Side-chain swaps in a nanobody against CooA-1

The starting design is a 121-residue nanobody (VHH) that sits on a patch of loops and strands of CooA-1, a carbon monoxide oxidation system transcription regulator from Bacillota. Nothing was assayed: all structures and effects on binding are a model's predictions.

Target sequence: MRLTDTNLLEVLNSEEYSGVLKEFREQRYSKKAILYTPNTERNLVFLVKSGRVRVYLAYEDKEFTLAILEAGDIFCTHTRAFIQAMEDTTILYTDIRNFQNIVVEFPAFSLNMVKVLGDLLKNSLTIINGLVFKDARLRLAEFLVQAAMDTGLKVPQGIKLELGLNTEEIALMLGTTRQTVSVLLNDFKKMGILERVNQRTLLLKDLQKLKEFSSGV

Starting nanobody: QVQLVESGGGMVQPGGSLRLSCAASGFKISDSNMHWVRRAPGKGPEWVSTILAYQGRKSYADSVEGRFTISRDNAKNTLYLQMNSLKPEDTALYYCAKSDEGEFVGAYDYWGQGTQVTVSS

Predicted starting complex, target first:
Amino acid sequence: MRLTDTNLLEVLNSEEYSGVLKEFREQRYSKKAILYTPNTERNLVFLVKSGRVRVYLAYEDKEFTLAILEAGDIFCTHTRAFIQAMEDTTILYTDIRNFQNIVVEFPAFSLNMVKVLGDLLKNSLTIINGLVFKDARLRLAEFLVQAAMDTGLKVPQGIKLELGLNTEEIALMLGTTRQTVSVLLNDFKKMGILERVNQRTLLLKDLQKLKEFSSGV
Amino acid sequence: QVQLVESGGGMVQPGGSLRLSCAASGFKISDSNMHWVRRAPGKGPEWVSTILAYQGRKSYADSVEGRFTISRDNAKNTLYLQMNSLKPEDTALYYCAKSDEGEFVGAYDYWGQGTQVTVSS
């Protein structure tokens, strides 16, 4: 599931921008390794080359996943967030000063960066709105509807959702507990809305009924 | 001058336990991100566990989660790795490491000399 509509790896792999990738350094991380923390002093920009990382907030024993970055996604350090590998991950990174020079040297690239920033802002506001105004059932319903629209595979039995997330990981994205998500998924199953195919894949049997929950029904 | 000295390795049967120690000098371990990294025979470095300066948060590789526990004693300026339910695949030279910026795995600022852990029947 992509944080933004723009895949910067696809942009940077084009012949027009072939020199830009040479300005980045490559670093590999094992699954679960912490890449960056709120205490990271260097101001870096990084791009996911392969794998997935999560961007999350943490306080005491609680965590909240803001985003999962996939290949082509960009983010930065010097924030309030932790960055952790969800699987074996390779990133491309550079210093912010070098990144600024890249943007100046390749002006058409700036439009892609503005779009990325806009998408990040939209996603942040969506999260805030959900946390302030919506309960966990509504947030889960909206999450599943969005996943169906973004990456759902139509099959004879419904829409197959290969989420790549287990129940605990979904709970962290929704700001709730694994037990709450499990109860809610079971409720949707009892209503005939969905079935579980495996730990990370759901079959959505009634998208319209699920949409009714996400619109406050 | 920063120094890291690992100890506590040895030979143990599968299912056994060991506790590794890393004595730090020249800096406060509470102010740094501290790591355990291992290198099995014929393999490159493998990240094992991290304890962050920030709130003492801990993370573990899948291969060791539930079996290994990272901890520190700030008064003794010492990092620990409690290893339980050891398996033959845990056989490796174990290093403690310090990083300050970006947690740049391939460029940990300082390493110890390592302590050998061997798990065999």
């Amino acid at each position: 599931m992509r944080l933004t509509d723009t895949n910067l790896l696809e942009v940077l792999n084009s012949e027009e921008y072939s020199g830009v990738l040479k300005e980045f350094r490559e670093q590999r991380y094992s699954k679960k390794a912490i890449l960056y923390t709120p205490n990271t002093e260097r101001n870096l920009v990084f791009l996911v080359k392969s794998g997935r990382v999560r961007v999350y907030l943490a306080y005491e024993d609680k965590e909240f996943t803001l985003a999962i970055l996939e290949a082509g996604d960009i983010f930065c350090t010097h924030t309030r967030a932790f960055i952790q590998a969800m699987e074996d991950t390779t990133i491309l990174y550079t210093d912010i000063r070098n990144f600024q020079n890249i943007v100046v040297e390749f002006p058409a690239f700036s439009l892609n960066m503005v779009k990325v920033l806009g998408d990040l802002l939209k996603n942040s506001l969506t999260i805030i709105n959900g946390l302030v105004f919506k309960d966990a059932r509504l947030r889960l319903a909206e999450f599943l509807v969005q996943a169906a629209m973004d990456t759902g595979l139509k099959v004879p039995q419904g829409i197959k959702l290969e989420l790549g997330l287990n129940t605990e990981e979904i709970a962290l994205m929704l700001g709730t507990t694994r037990q709450t998500v499990s109860v809610l998924l079971n409720d949707f199953k009892k209503m005939g809305i969905l079935e579980r195919v495996n730990q990370r894949t759901l079959l959505l049997k009634d998208l319209q009924k699920l949409k009714e929950f996400s619109s406050g029904v | 001058q920063v120094q890291l000295v690992e100890s506590g390795g040895g030979m143990v049967q599968p299912g056994g336990s060991l506790r590794l120690s890393c004595a730090a000098s020249g800096f406060k371990i509470s102010d740094s991100n501290m790591h355990w990294v291992r290198r099995a025979p014929g393999k490159g470095p493998e990240w094992v566990s991290t304890i962050l300066a920030y709130q003492g948060r801990k993370s573990y590789a899948d291969s060791v989660e539930g079996r290994f526990t990272i901890s520190r004693d700030n008064a003794k300026n010492t990092l620990y790795l409690q290893m339980n339910s050891l398996k033959p695949e845990d056989t490796a030279l174990y290093y403690c490491a310090k990083s300050d910026e970006g947690e740049f795995v391939g460029a940990y600022d300082y390493w110890g000399q390592g302590t050998q852990v061997t798990v065999s029947s």

Numbering runs sequentially along each chain, not by an antibody scheme. In CDR2, Leu52 rests on target Thr37 and Phe82, and Tyr54 on target Pro38, Asn39 and Phe82. Arg57 lies against target Ala58 and Phe82 and hydrogen-bonds to the backbone of target Glu60. From the framework, Trp47 covers target Lys32 and Ala33, Asp62 forms salt bridges with target Lys31 and Lys32, and Glu65 also pairs with the latter. In CDR3, Phe104 meets target Tyr93.

Each design makes one swap in the parent, meaning the best design so far.

1. Q: What comes of isoleucine in place of Phe104 in CDR3? A: The design ranks about level, and the parent stays. Contact with target Tyr93 gives way to contact with target Tyr29, apparently an even hydrophobic trade.

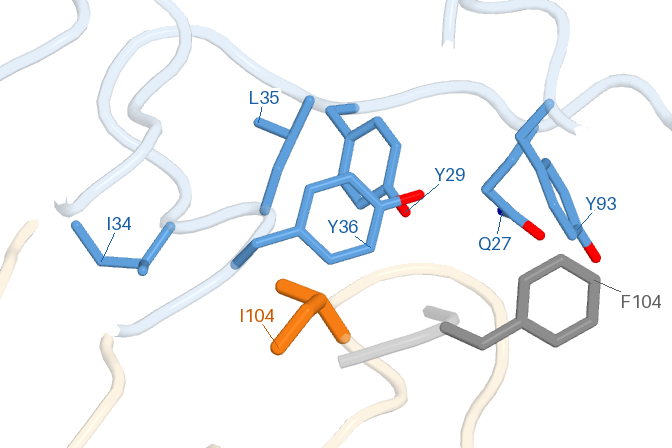
Isoleucine (orange) in place of Phe104 (gray), with target residues in blue, including Tyr29, Tyr36 and Tyr93. In every panel, a dashed line is a polar contact in that particular model; the text goes by what most predictions agree on, which may be fewer bonds.

2. Q: How does isoleucine fare in place of Glu103 in CDR3? A: Predicted binding is essentially unchanged, and the swap is not kept. Glutamate has no steady partner here, while isoleucine leans on target Arg42 to no evident benefit.

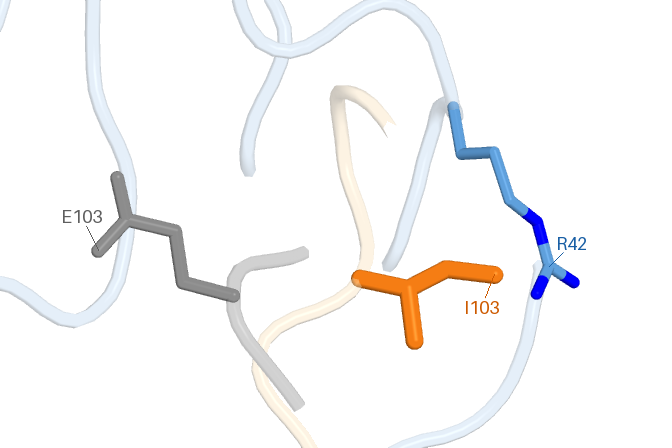
Isoleucine in place of Glu103 by target Arg42, with the old binder laid onto the new pose.

3. Q: What about valine in place of Arg57 in CDR2? A: It ranks far lower. Arginine reaches target Ala58, Phe82 and the Glu60 backbone, whereas the variant cannot be placed reliably. Valine probably lacks both the reach and the hydrogen-bond donor needed.

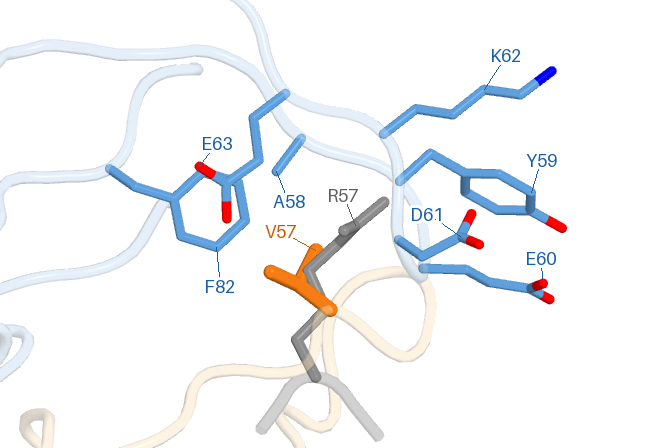
Valine in place of Arg57, with target Ala58, Glu60 and Phe82.

4. Q: What does leucine do in place of Gln55 in CDR2? A: It is predicted to impair binding severely. Glutamine only grazes target Ala58, Tyr59 and Glu60, and the variant's pose is uncertain. Such light contacts do not explain so large a drop.

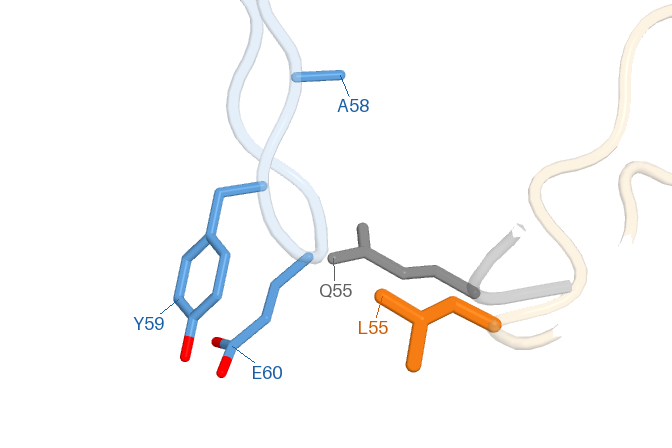
Leucine in place of Gln55, beside target Ala58, Tyr59 and Glu60.

5. Q: And phenylalanine in place of Gly102 in CDR3? A: The modelled interaction gets weaker. Glycine brushes target Tyr29, Leu35, Tyr36 and Thr40; with phenylalanine, no dependable arrangement emerges. The loop may need glycine's small size or flexibility.

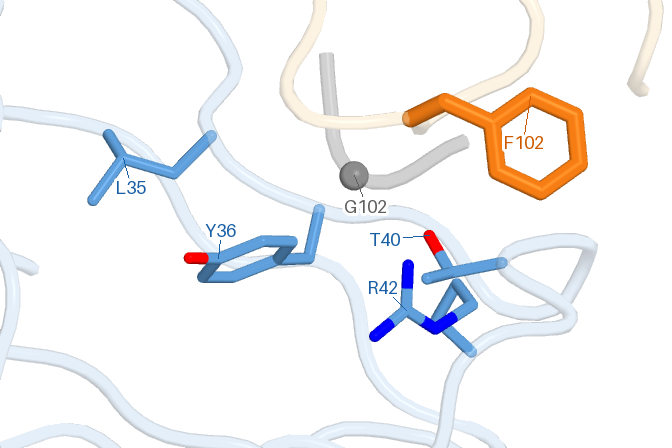
Phenylalanine in place of Gly102, laid onto the parent's pose near target Leu35, Tyr36, Thr40 and Arg42.

6. Q: How does lysine in place of Tyr54 in CDR2 compare? A: It is inferior by the score. The tyrosine ring lies against target Pro38, Asn39 and Phe82, a surface that probably suits a flexible, charged chain less well. Where the variant sits is unclear.

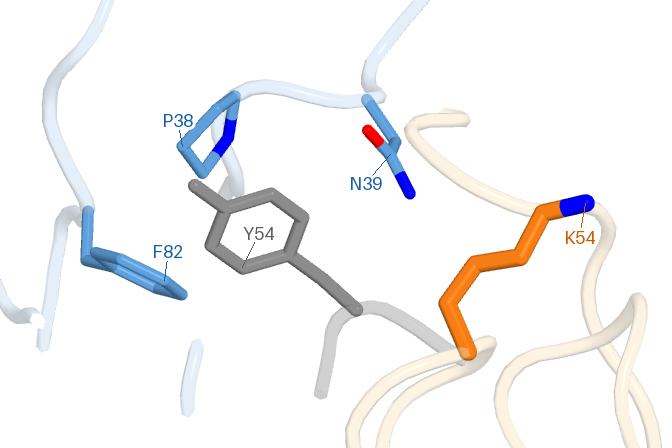
Lysine in place of Tyr54, laid onto the parent's pose by target Pro38, Asn39 and Phe82.

7. Q: What follows from leucine in place of Ser59 in CDR2? A: The design is a poorer predicted binder. Serine skims target Lys32, Ile34 and Gln84, and the variant has no trustworthy pose. Added bulk may be unwelcome, though the contacts cannot confirm it.

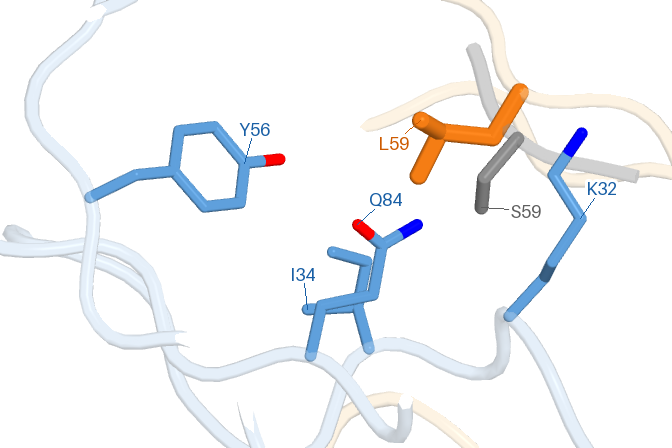
Leucine in place of Ser59, with target Lys32, Ile34, Tyr56 and Gln84.

8. Q: What about glycine in place of Tyr54 in CDR2? A: It ranks lower. No side chain remains to cover target Pro38, Asn39 and Phe82, and the placement becomes doubtful. Together with the lysine result, this suggests that the ring's packing matters.

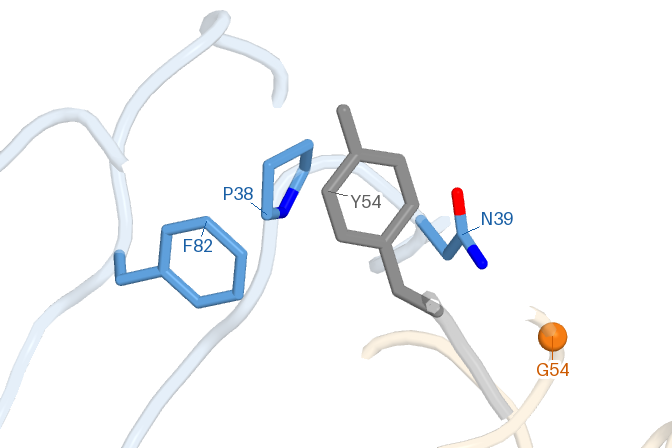
Glycine in place of Tyr54, overlaid on the parent's pose with target Pro38, Asn39 and Phe82.

9. Q: What does proline do in place of Phe104 in CDR3? A: It is predicted to improve binding, and this design becomes the parent. Proline keeps the contact with target Tyr93 and adds target Tyr36, while the backbone of binder Val105 gains a hydrogen bond to target Tyr29. Proline often stacks well on aromatic rings, which may account for the gain.

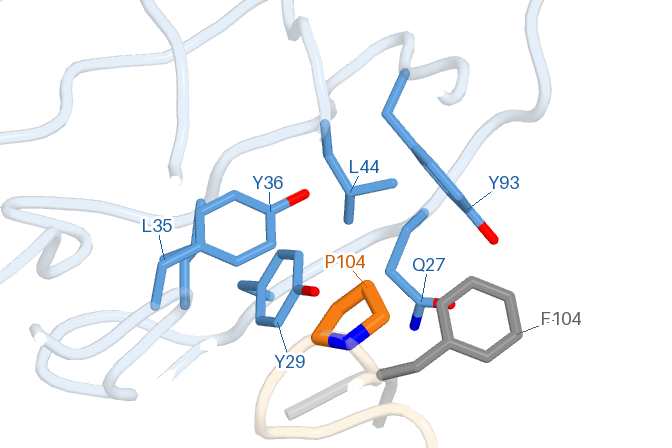
Proline in place of Phe104, among target Tyr29, Tyr36 and Tyr93.

10. Q: How does tyrosine fare in place of Arg57 in CDR2? A: The modelled interaction gets weaker. Tyrosine still meets target Phe82 and hydrogen-bonds to target Tyr56 and Glu63, but gives up target Ala58 and the Glu60 backbone. The new bonds seem not to repay that loss.

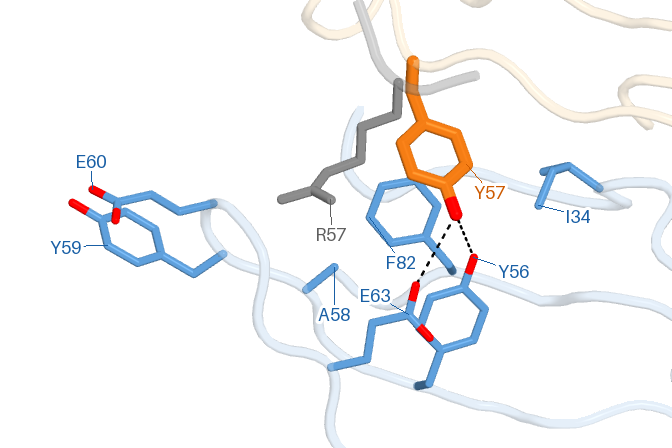
Tyrosine in place of Arg57, with target Tyr56, Glu60, Glu63 and Phe82.

11. Q: And arginine in place of Ser59 in CDR2? A: The design is inferior by the score. Serine hardly reaches target Lys32 and Ile34; arginine rests on that isoleucine, hydrogen-bonds to target Tyr56 and forms a salt bridge with target Glu63. Elsewhere, the binder's Gly106 backbone bonds to target Gln27, but its Asp62 stops packing against target Lys31. As with leucine, bulk here may disturb the overall fit.

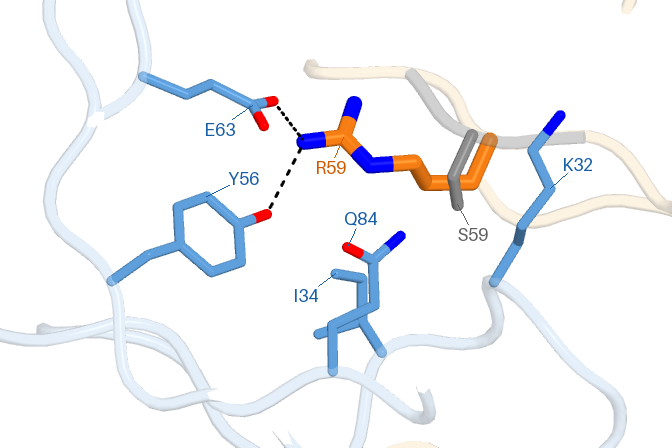
Arginine in place of Ser59, near target Ile34, Tyr56 and Glu63.

12. Q: What comes of asparagine in place of Arg57 in CDR2? A: This is a far poorer predicted binder. Arginine's hold on target Ala58, Glu60 and Phe82 gives way to an unreliable pose. Asparagine can donate hydrogen bonds, so the missing length or charge is probably responsible.

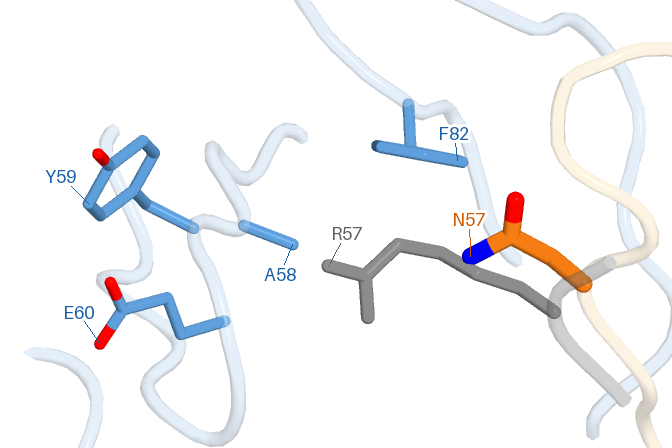
Asparagine in place of Arg57, beside target Ala58, Tyr59, Glu60 and Phe82.

13. Q: How does methionine in place of Pro104 in CDR3 compare? A: It ranks about the same, so proline stays. Methionine retains target Tyr36 and Tyr93 and spreads to target Gln27, Tyr29 and Leu44, but binder Val105 loses its backbone bond to target Tyr29. The effects may cancel.

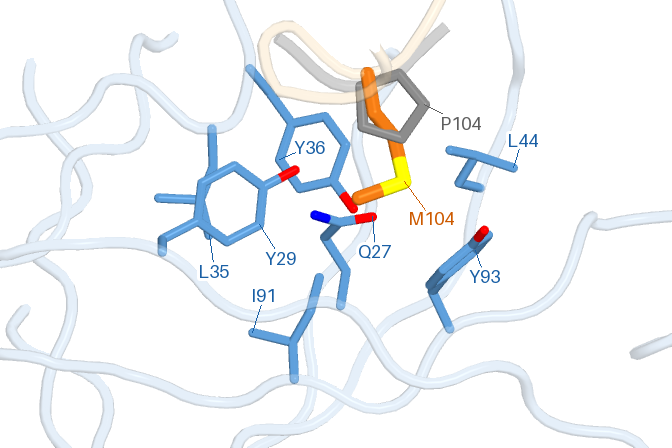
Methionine in place of Pro104, among target Gln27, Tyr29, Tyr36, Leu44 and Tyr93.

14. Q: What about glutamate in place of Ala107 in CDR3? A: The design ranks higher and becomes the parent. Alanine only brushes target Gln27, whereas glutamate forms a salt bridge with target Arg42, a plausible source of the gain. Binder Ser59 and Asp62 gain packing against target Ile34 and Lys32 respectively, and binder Glu101 hydrogen-bonds to target Asn39. The bond from binder Val105 to target Tyr29 is lost.

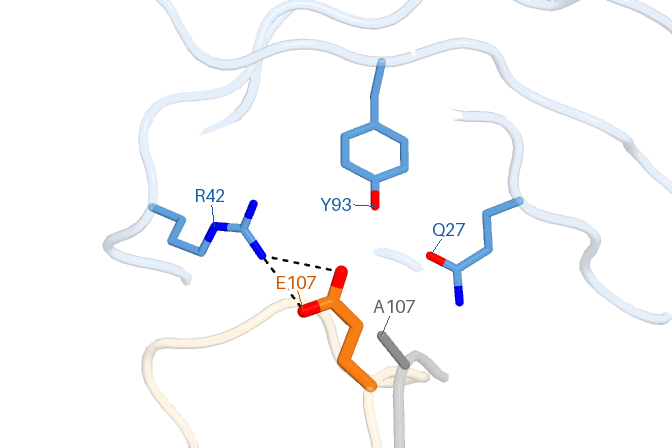
Glutamate in place of Ala107, with target Gln27, Arg42 and Tyr93.

15. Q: What does aspartate do in place of Glu103 in CDR3? A: It is predicted to impair binding. In this parent, glutamate lies along target Arg42 and pairs with its charge. Aspartate scarcely touches it, probably because it is one carbon shorter. Binder Ser59 also loses its packing with target Ile34.

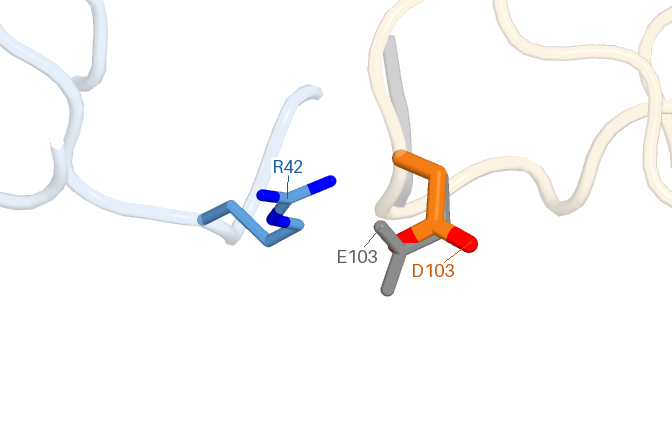
Aspartate in place of Glu103, beside target Arg42.

16. Q: And leucine in place of Pro104 in CDR3? A: The modelled interaction gets much weaker. Proline sits against target Tyr36, while leucine merely grazes target Tyr29 and Leu35. Binder Gly102 loses its backbone bond with target Arg42, and binder Val105 loses both backbone bonding and packing with target Leu35. Leucine's branched shape may push the loop out of register.

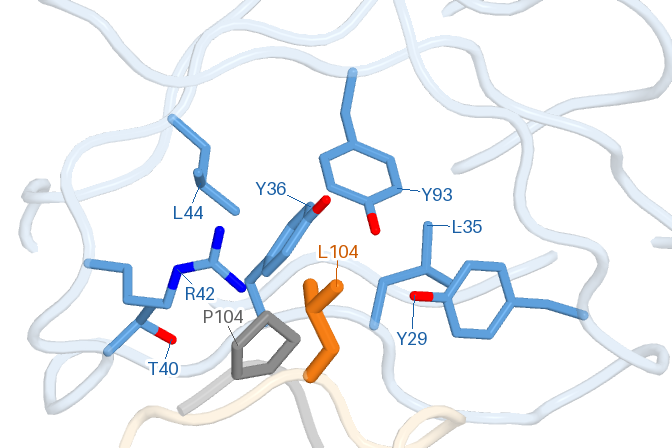
Leucine in place of Pro104, near target Tyr29, Leu35, Tyr36 and Arg42.

17. Q: What follows from methionine in place of Val105 in CDR3? A: It ranks lower. Both residues lie against target Ile34 and Leu35 and pair with the latter's backbone, and methionine adds a backbone hydrogen bond to target Tyr29. The contacts leave this drop unexplained.

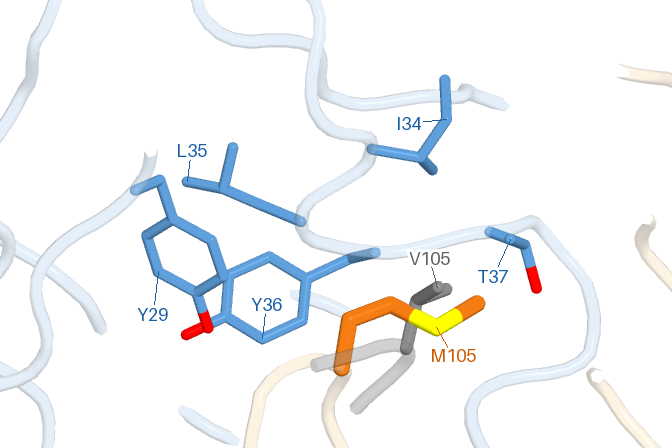
Methionine in place of Val105, with target Tyr29, Ile34 and Leu35.

18. Q: How does histidine fare in place of Gly106 in CDR3? A: It is superior by the score and is kept. Glycine only skims target Gln27, Tyr29, Ile34 and Leu35. Histidine settles against target Tyr29 and Ala33 and hydrogen-bonds to the backbone of target Ile34. Its polar ring seems to fill unused space, outweighing the packing lost between binder Leu52 and target Ile34, and between binder Glu103 and target Arg42.

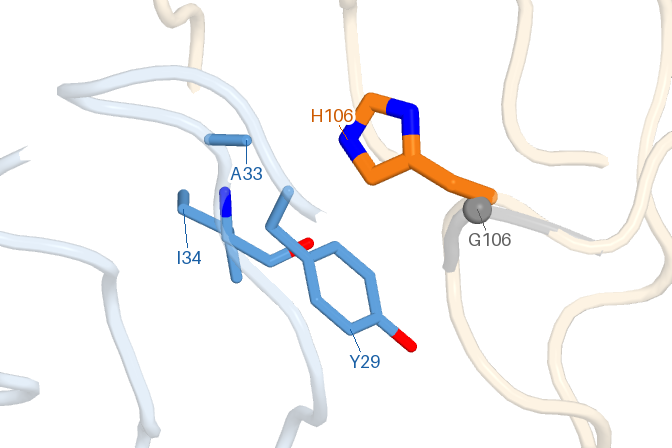
Histidine in place of Gly106, by target Tyr29, Ala33 and Ile34.

The best overall is design 18, which carries Pro104, His106 and Glu107. It ranks far higher than the start, and its interface is predicted with confidence.

Final nanobody: QVQLVESGGGMVQPGGSLRLSCAASGFKISDSNMHWVRRAPGKGPEWVSTILAYQGRKSYADSVEGRFTISRDNAKNTLYLQMNSLKPEDTALYYCAKSDEGEPVHEYDYWGQGTQVTVSS

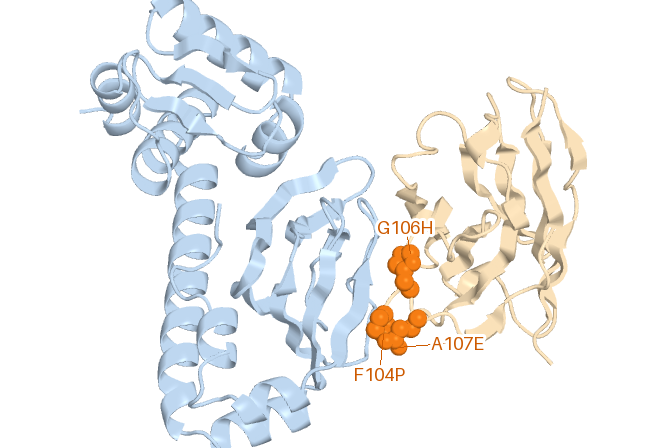
The whole final complex, with the target pale blue, the binder pale orange and the side chains that differ from the start as orange spheres.

What does this target want? In CDR2, the predictions favor an aromatic ring at 54 against target Pro38, Asn39 and Phe82, and a long arginine at 57 reaching the backbone of target Glu60. Binder Trp47, Asp62 and Glu65 engage the target's Lys31 to Ala33 stretch, and binder Leu52 meets target Thr37, though no swap tests them.

In CDR3, they favor glycine at 102 and valine at 105, both bonded backbone to backbone with the target. Position 104 does best with a side chain that packs against target Tyr36, as proline and methionine do. Histidine suits 106, beside target Tyr29 and Ala33, and glutamates at 103 and 107 pair with target Arg42.

The predictions weigh most heavily against short side chains at binder position 57 and leucine at 55 or 104. They also disfavor tyrosine at 57, removing the ring at 54, shortening the acid at 103, and adding bulk at 59, 102 or 105, even when a swap brings new contacts.